# Fitting a nanobody to the helices of UPF0262 protein DA69_07860

How can one binder suit a surface where oily and charged side chains lie side by side? This largely helical site on UPF0262 protein DA69_07860 mixes aromatic and aliphatic groups, which tend to favor burial, with arginines and acids, which need water or polar partners. All structures and binding changes described here are computational predictions rather than experimental observations.

Target sequence: MSATHKLTAIEIDNASLPAATAEIEHERRVAIFDLVEQNRFVPEGAAGGPYALKLSSQDNRLAFEITGPDFSRTHVLSLTPMKTVIRDYGLICESYYEALRGSSPSQIESVDMGRRGLHNEGAALLKARLEGKVEMDQETARRLFTLVCALYRRG

Starting nanobody (VHH): QVQLVESGGGLVRPGGSLRLSCAASGSISSLLFVGWYRQAPGKQRELVARIFSDGVTVYADSVKGRFTISRDNAKNAVYLQMNSLKPEDTAVYYCNAMRSPPTYDAYWGQGTQVTVSS

Co-folded model of the target and the binder:
């Protein structure tokens, strides 16, 4: 019974999103796979899952279409409060990638600490924006934030 | 989850050679990199070498010209060829891997001892 409060499918409305390079498409698929593999996702008012989620984007708003057994709900969130953390997370991930290709251990550690901090900040904001709509554990919120960032990554 | 298994460590005289192997659960071509760190007694763990999925390699200055990292996708393994070994190369050598963006999860092996001593 409790195992049914989980996402088992995630679909992205690609037509609503910025054009993606092959690398960005790959990142989106990885983020989806990781989130679906293990999560706790509890929509308010749902008797139980499993759930499917469809994501689409319009004008800095992200629509979460959630479907499950005898359950259908769409939440539309403004991304304006998250715009800075999404951008900063993308930039620090680029810096982290470049540091890994060098050999400076102190630079790698410093950037990684910043990256994890921004990731936690973004997850907390997303979880707060969905409070009262969807309950998630921390790791699910982190993985969902990763997916959101992959949706808006600029090439 | 990625599991990493090292082999090839041992005792060798200065000037000698060893080849370390790291086998991964799952395809190494899907990882951002596979590499080697080492830790000598009383010291911090330090990078030795990395090989990225696109073939780019990174080496610590202390091992350049003596160590070579390579991969064999058919055997799903990464190797560290260590030549001209010195006593200061004595350490536990750890295989390390990282998943592709955006997750960046890191994985570590259990380590294999390399001892360079007369």
């Amino acid at each position: 019974m409790s195992a049914t409060h989980k996402l088992t499918a995630i679909e992205i409305d690609n037509a609503s999103l910025p054009a993606a390079t092959a690398e960005i498409e790959h990142e989106r698929r990885v983020a989806i796979f990781d989130l679906v593999e293990q999560n706790r996702f509890v929509p308010e008012g749902a008797a139980g899952g499993p759930y499917a989620l469809k994501l689409s984007s319009q004008d800095n708003r992200l629509a979460f279409e959630i479907t499950g057994p005898d359950f259908s709900r769409t939440h539309v969130l403004s991304l304006t409060p998250m715009k800075t953390v999404i951008r900063d997370y993308g930039l620090i991930c680029e810096s982290y990638y470049e540091a890994l290709r060098g050999s400076s251990p102190s630079q790698i550690e410093s950037v990684d600490m910043g990256r994890r901090g921004l990731h936690n900040e973004g997850a907390a904001l997303l979880k707060a924006r969905l409070e009262g709509k969807v309950e998630m554990d921390q790791e699910t919120a982190r993985r969902l934030f990763t997916l959101v960032c992959a949706l808006y990554r600029r090439g | 989850q990625v599991q990493l298994v090292e082999s090839g460590g041992g005792l060798v005289r200065p000037g000698g050679s060893l080849r370390l192997s790291c086998a991964a659960s799952g395809s190494i071509s899907s990882l951002l990199f596979v590499g080697w760190y080492r830790q000598a007694p009383g010291k911090q763990r330090e990078l030795v070498a990395r090989i990225f999925s696109d073939g780019v390699t990174v080496y610590a200055d202390s091992v350049k010209g003596r160590f070579t990292i390579s991969r064999d996708n058919a055997k799903n393994a990464v190797y560290l060829q260590m030549n001209s070994l010195k006593p200061e190369d004595t350490a536990v050598y750890y295989c390390n891997a990282m998943r592709s963006p955006p997750t960046y999860d890191a994985y570590w092996g259990q380590g294999t001892q390399v001892t360079v001593s007369s």

Numbering runs sequentially along each chain, without an antibody scheme. Every change is in the binder, whose recognition loops are CDR1, CDR2 and CDR3. Each variant is built from and compared with the reference, the best design so far.

## CDR2 and CDR3 along the target helix from C93 to R101

Variant 1. What does Y104Q in CDR3 do to the starting design?

Prediction: Affinity is expected to stay about the same. The binder's tyrosine lies against target C93, Y96 and L100. Glutamine gives up L100 but hydrogen-bonds to the C93 backbone and, through its own backbone, to target R115. The pose shifts, and gains and losses elsewhere may balance. The change is not kept.

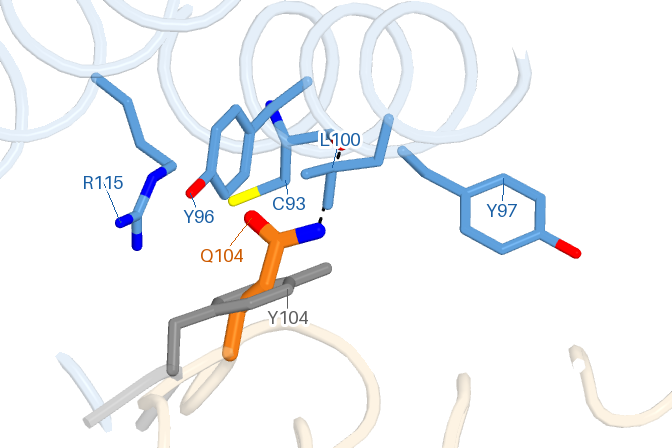
Y104Q is shown with target C93, Y96, Y97, L100 and R115, the old side chain in gray, the new in orange and the target residues in blue. These views use one predicted model apiece and draw its polar contacts as dashes; only those that persist from model to model count as bonds in the text.

Variant 2. How does F52Q in CDR2 fare?

Prediction: Modelled binding is much weaker. The phenylalanine ring rests on target L100 and R101, and a polar amide is probably a poor substitute against leucine and the hydrocarbon stem of arginine. No reliable structure emerges to check this. F52 stays.

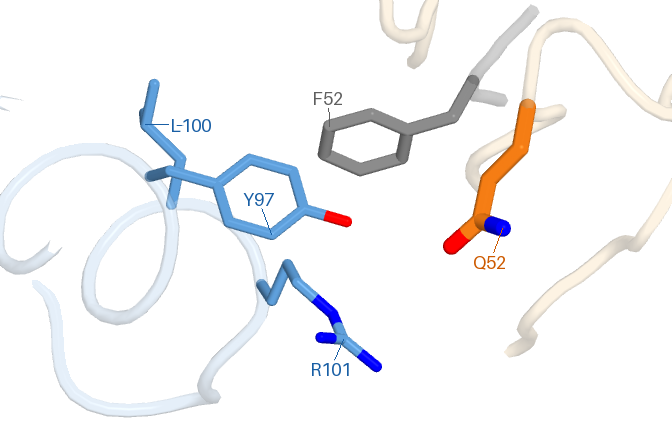
F52Q is shown with target Y97, L100 and R101.

Variant 3. What follows from Y104R in CDR3?

Prediction: The change is expected to reduce affinity sharply. The complex cannot be modelled with confidence, but a charge plausibly fits badly on the largely nonpolar patch of target C93, Y96 and L100 that tyrosine covers. The reference stands.

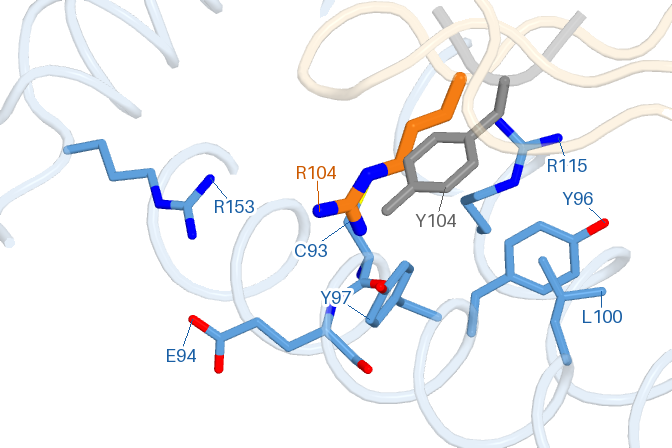
Y104R appears with target C93, E94, Y96, Y97, L100, R115 and R153.

Variant 4. What happens when R50P in CDR2 accompanies Y104D in CDR3?

Prediction: Computed binding is far weaker, and the pose is uncertain. Proline cannot supply the hydrogen bond that binder R50 donates to the backbone of target L100, and it may distort the strand. Aspartate brings a charge to the patch beneath the binder's tyrosine. Either or both could be responsible, and neither is kept.

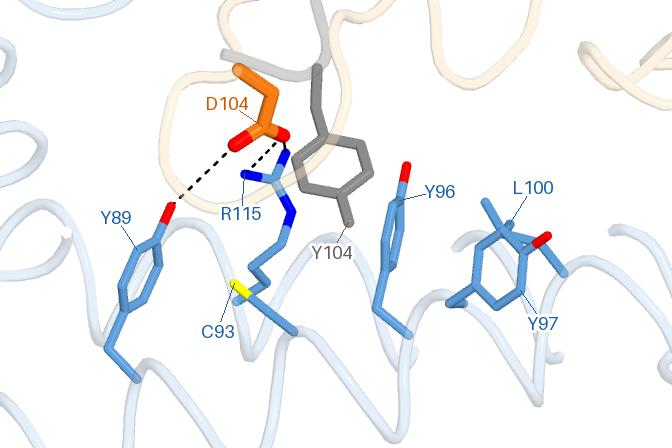
Y104D appears with target Y89, C93, Y96, Y97, L100 and R115.

Variant 5. How does the interface respond to V58E in CDR2?

Prediction: A large reduction in affinity is expected. The valine touches target R101, so glutamate might seem to offer a salt bridge, yet no dependable pose results. Binder D54 already pairs with that arginine, and another acid may add repulsion while removing a nonpolar contact. V58 remains.

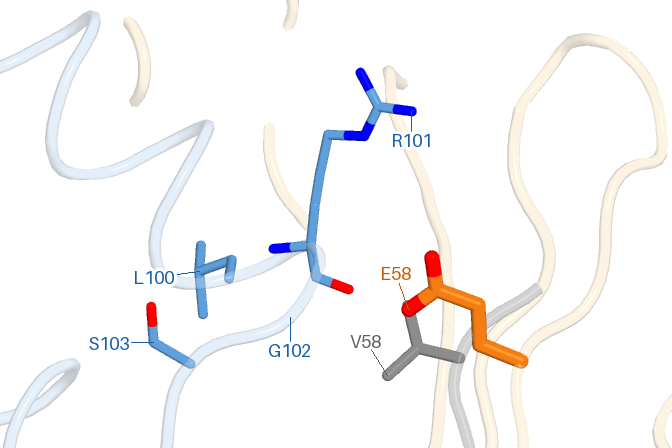
V58E is drawn with target L100, R101, G102 and S103.

## CDR3 among the target helices

Variant 6. What do R99L and P102L, both in CDR3, do together?

Prediction: They are expected to enhance affinity greatly. Binder position 99 trades a salt bridge with target D34 for nonpolar contact with target V30. At binder position 102, proline lies against target E27, V30 and T146, whereas leucine meets E27, Y89, C93 and A150 and uses its backbone to hydrogen-bond with Y89 and T146.

The pose shifts too. Binder S30 gains a backbone hydrogen bond to target H26, and binder Y104 leaves target C93 and Y96 to sit by R116, H119, N120 and R142. Better burial of the loop is a likely explanation, though neither change can be credited alone. This variant becomes the reference.

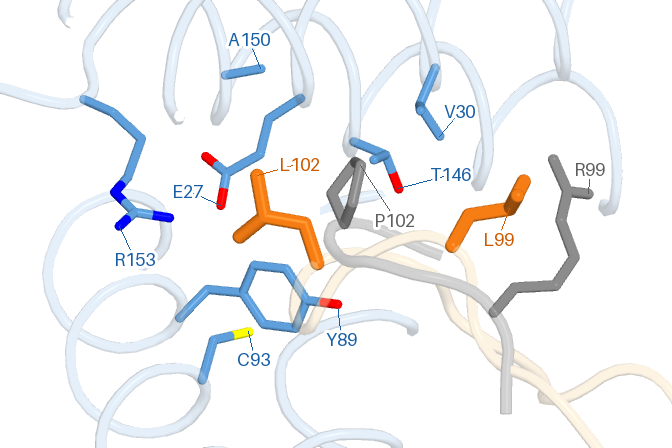
R99L and P102L are shown with target E27, V30, Y89, C93, T146, A150 and R153.

Variant 7. What is the effect of L99I in CDR3?

Prediction: Modelled binding is weaker. Isoleucine keeps the contact with target V30 and adds H26, but its neighbors rearrange: binder P101 loses target C93 and its backbone hydrogen bond to R115, and takes over from binder L102 at target E27. Branching next to the backbone may disturb the loop. L99 is retained.

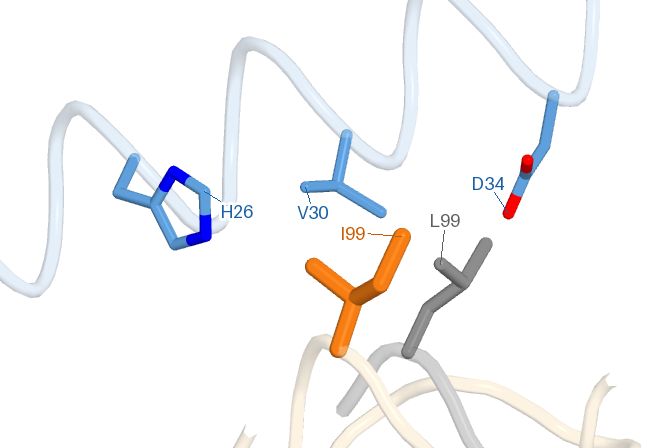
L99I is shown with target H26, V30 and D34.

Variant 8. How does V58W in CDR2 combine with Y104Q in CDR3?

Prediction: The pair is expected to reduce affinity substantially. Tryptophan only grazes target R101, S103 and P105, where valine sits firmly against R101. Glutamine hydrogen-bonds to target H119 and R142 but loses tyrosine's bond to N120 and the backbone bonds to R115 and R116. Y104Q was neutral in a different pose, so that result cannot place the blame on V58W. Both are dropped.

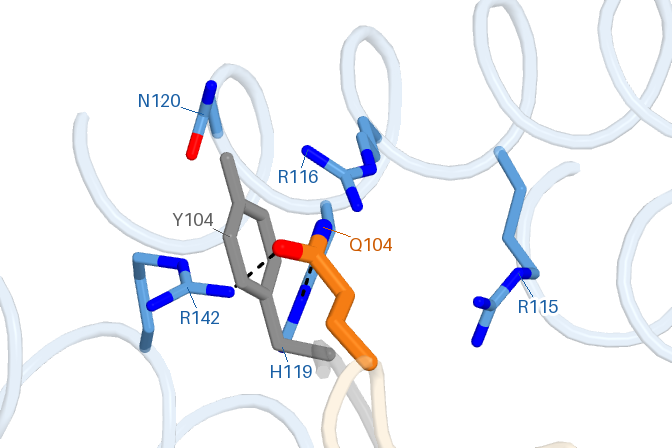
Y104Q is drawn with target R115, R116, H119, N120 and R142.

## CDR1 and CDR2 around target Y97 and L100

Variant 9. What does F52L in CDR2 bring?

Prediction: Computed binding is weaker. In this reference, phenylalanine spans target Y97, L100 and R101, and leucine no longer reaches L100. Binder V56 also parts from target R101, and new contacts, including a hydrogen bond from binder S53 to target Y97, apparently fail to compensate. The ring's breadth seems to matter, and F52 stays.

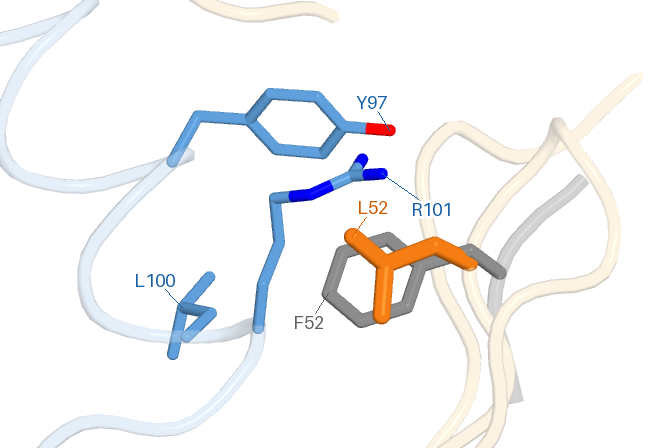
F52L appears with target Y97, L100 and R101.

Variant 10. And what of F52R at the same position?

Prediction: Affinity is expected to fall steeply. There is no trustworthy pose, but the change would replace the ring over target Y97 and L100 with a positive charge beside target R101, probably an unfavorable exchange. The reference is unchanged.

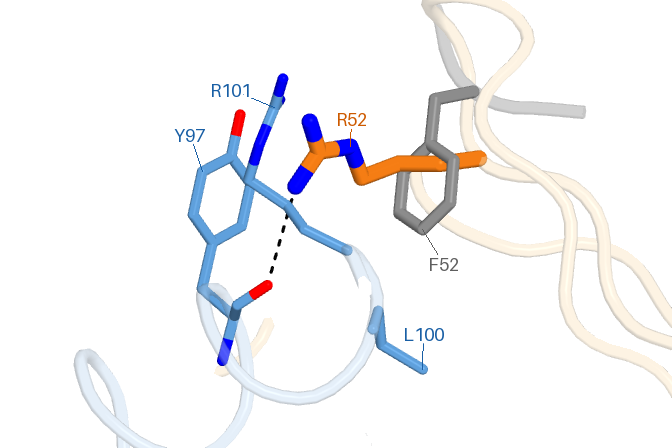
F52R appears with target Y97, L100 and R101.

Variant 11. How does L32E in CDR1 compare with the reference?

Prediction: Modelled binding is much weaker. Both side chains touch target Y97, but holding a carboxylate against an aromatic ring probably costs hydration without supplying a countercharge. Other contacts reshuffle, with binder M98 and S100 reaching target Y97 as binder F52 loses it. L32 is kept.

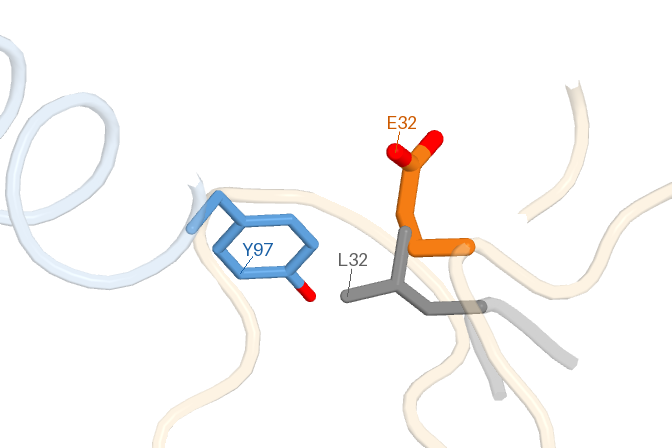
L32E is shown beside target Y97.

Variant 12. What results from F33L in the binder's CDR1?

Prediction: Computed binding is essentially unchanged. Leucine preserves the contact with target L100, which suggests that an aliphatic group can do the ring's job here. Contacts elsewhere come and go with no clear net effect, and the reference keeps its phenylalanine.

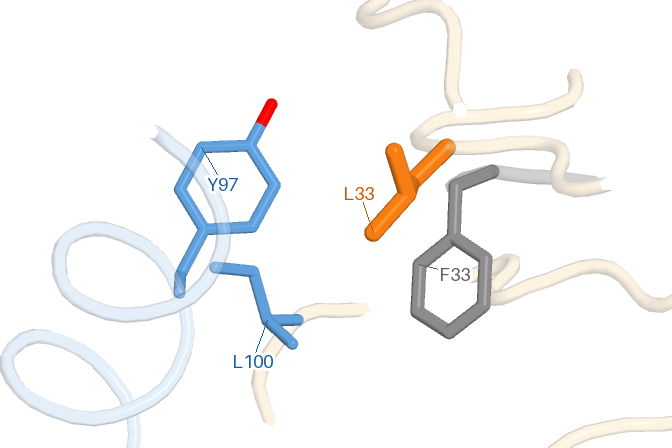
Binder F33L is shown with target Y97 and L100.

## CDR3 near target R115 and R116

Variant 13. What does Y104R in CDR3 do in the present reference?

Prediction: It is expected to enhance affinity. Like tyrosine, arginine lies along target R116, H119 and R142 and hydrogen-bonds to N120, and its side chain also bonds to the R116 backbone. That bond may help outweigh the nearby positive charges of target R116 and R142, though the contacts do not settle the balance. The same change was strongly disfavored in variant 3, probably because the position then faced a nonpolar patch. This variant becomes the reference.

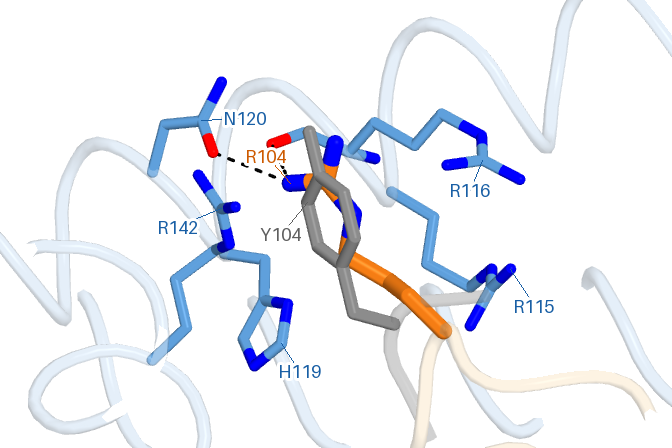
Y104R is drawn with target R115, R116, H119, N120 and R142.

Variant 14. How does the neighboring CDR3 change T103Q fare?

Prediction: Modelled binding is stronger. The binder's backbone hydrogen bond to target R115 persists, and glutamine also reaches target V30, so its extra length may be useful. CDR1 gains contacts as well: binder I28 with target F33, binder S30 with target H26, and binder F33 with target Y97. Q103 joins the reference.

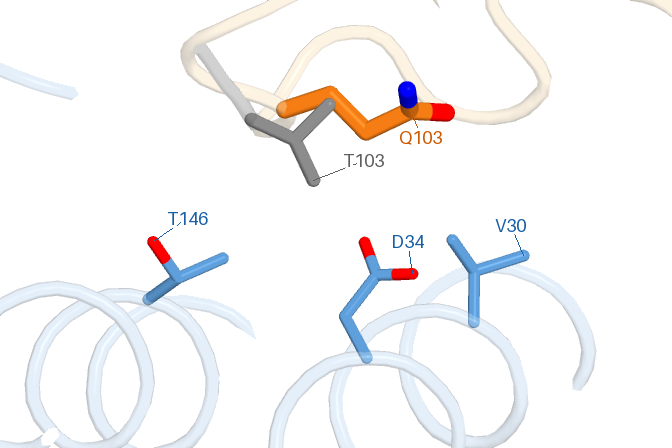
T103Q is drawn with target V30, D34 and T146.

## The loops beside target Y97 and the helix from H26 to E37

Variant 15. What is the effect of S53Y in CDR2?

Prediction: Expected affinity hardly moves. Serine only skims target Y97, and tyrosine does no more despite its size. Some CDR1 contacts are lost, while binder Q1 gains a backbone hydrogen bond to target E37. The change is not carried forward.

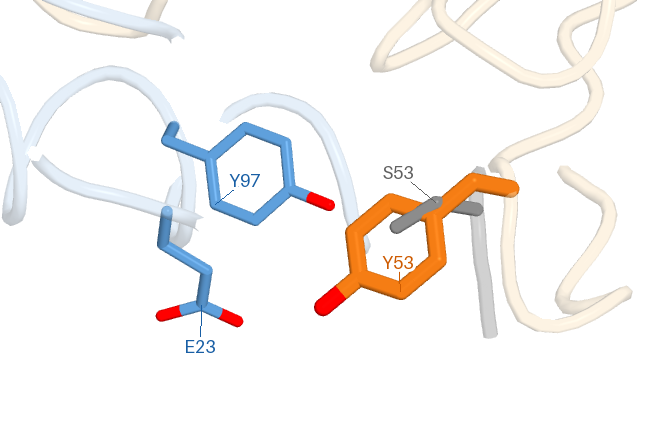
S53Y appears with target E23 and Y97.

Variant 16. What happens with S100T and Q103V together in CDR3?

Prediction: The pair is expected to reduce affinity. Threonine keeps serine's contacts with target E27 and V30 and adds a hydrogen bond to E27. Valine, however, makes only glancing contacts, losing glutamine's hold on target V30 and the backbone bond to R115. Binder I28 also leaves target V30 and F33. These losses could explain the result, but the changes are not tested separately. Neither is kept.

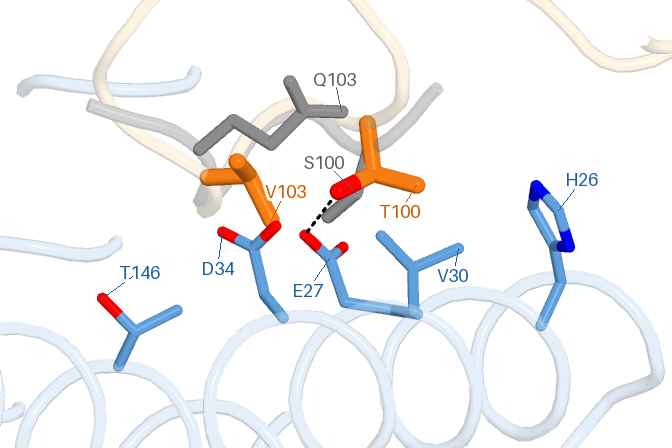
S100T and Q103V are shown with target H26, E27, V30, D34 and T146.

Variant 17. What does S27A in CDR1 do?

Prediction: Computed binding is about the same. Serine merely brushes target F33 and alanine has no lasting contact, so the hydroxyl probably contributes little. S27 stays.

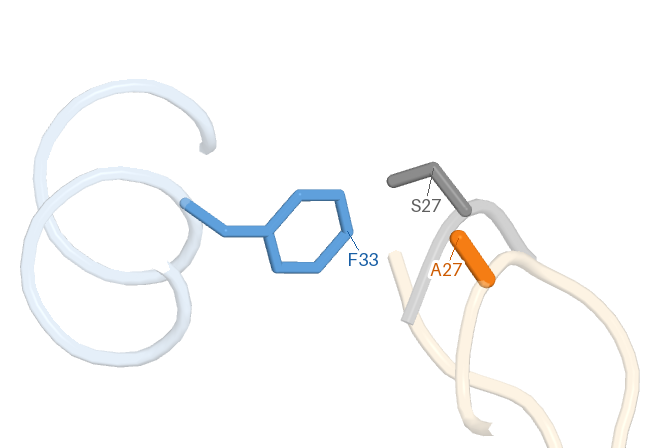
S27A is shown beside target F33.

## What the whole interface asks of a binder

The best design overall is variant 14, which carries R99L, P102L, T103Q and Y104R. Its predicted binding is far stronger than that of the starting nanobody, and its interface is modelled with confidence.

Final sequence: QVQLVESGGGLVRPGGSLRLSCAASGSISSLLFVGWYRQAPGKQRELVARIFSDGVTVYADSVKGRFTISRDNAKNAVYLQMNSLKPEDTAVYYCNAMLSPLQRDAYWGQGTQVTVSS

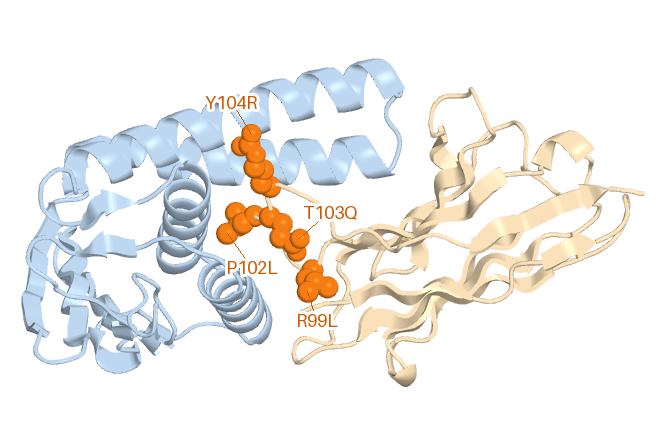
The whole final complex is shown with the target in pale blue, the binder in pale orange and the side chains that differ from the start as orange spheres.

The predictions favor a mostly nonpolar cover over target Y97, L100 and R101. In the binder, that means phenylalanine at 52, leucine at 32, phenylalanine or leucine at 33, and a compact valine at 58. Alongside them, binder R50 bonds to the target backbone and binder D54 pairs with target R101, although neither is changed on its own.

In CDR3, they favor leucines at 99 and 102 as a pair, the first against target V30 and the second among target Y89, C93, C149, A150 and R153. Long hydrogen-bonding side chains suit the next positions: glutamine at 103 reaches target V30, and arginine at 104 engages target R116, H119 and N120, while both bond through their backbones to target R115. Binder positions 27 and 53 appear peripheral.

The predictions argue against glutamate at binder 32 or 58, a polar, charged or smaller replacement at 52, and isoleucine at 99. They favor arginine at 104 only once the loop has moved that position away from target C93 and Y96, so a change rejected in one pose can deserve another look in the next.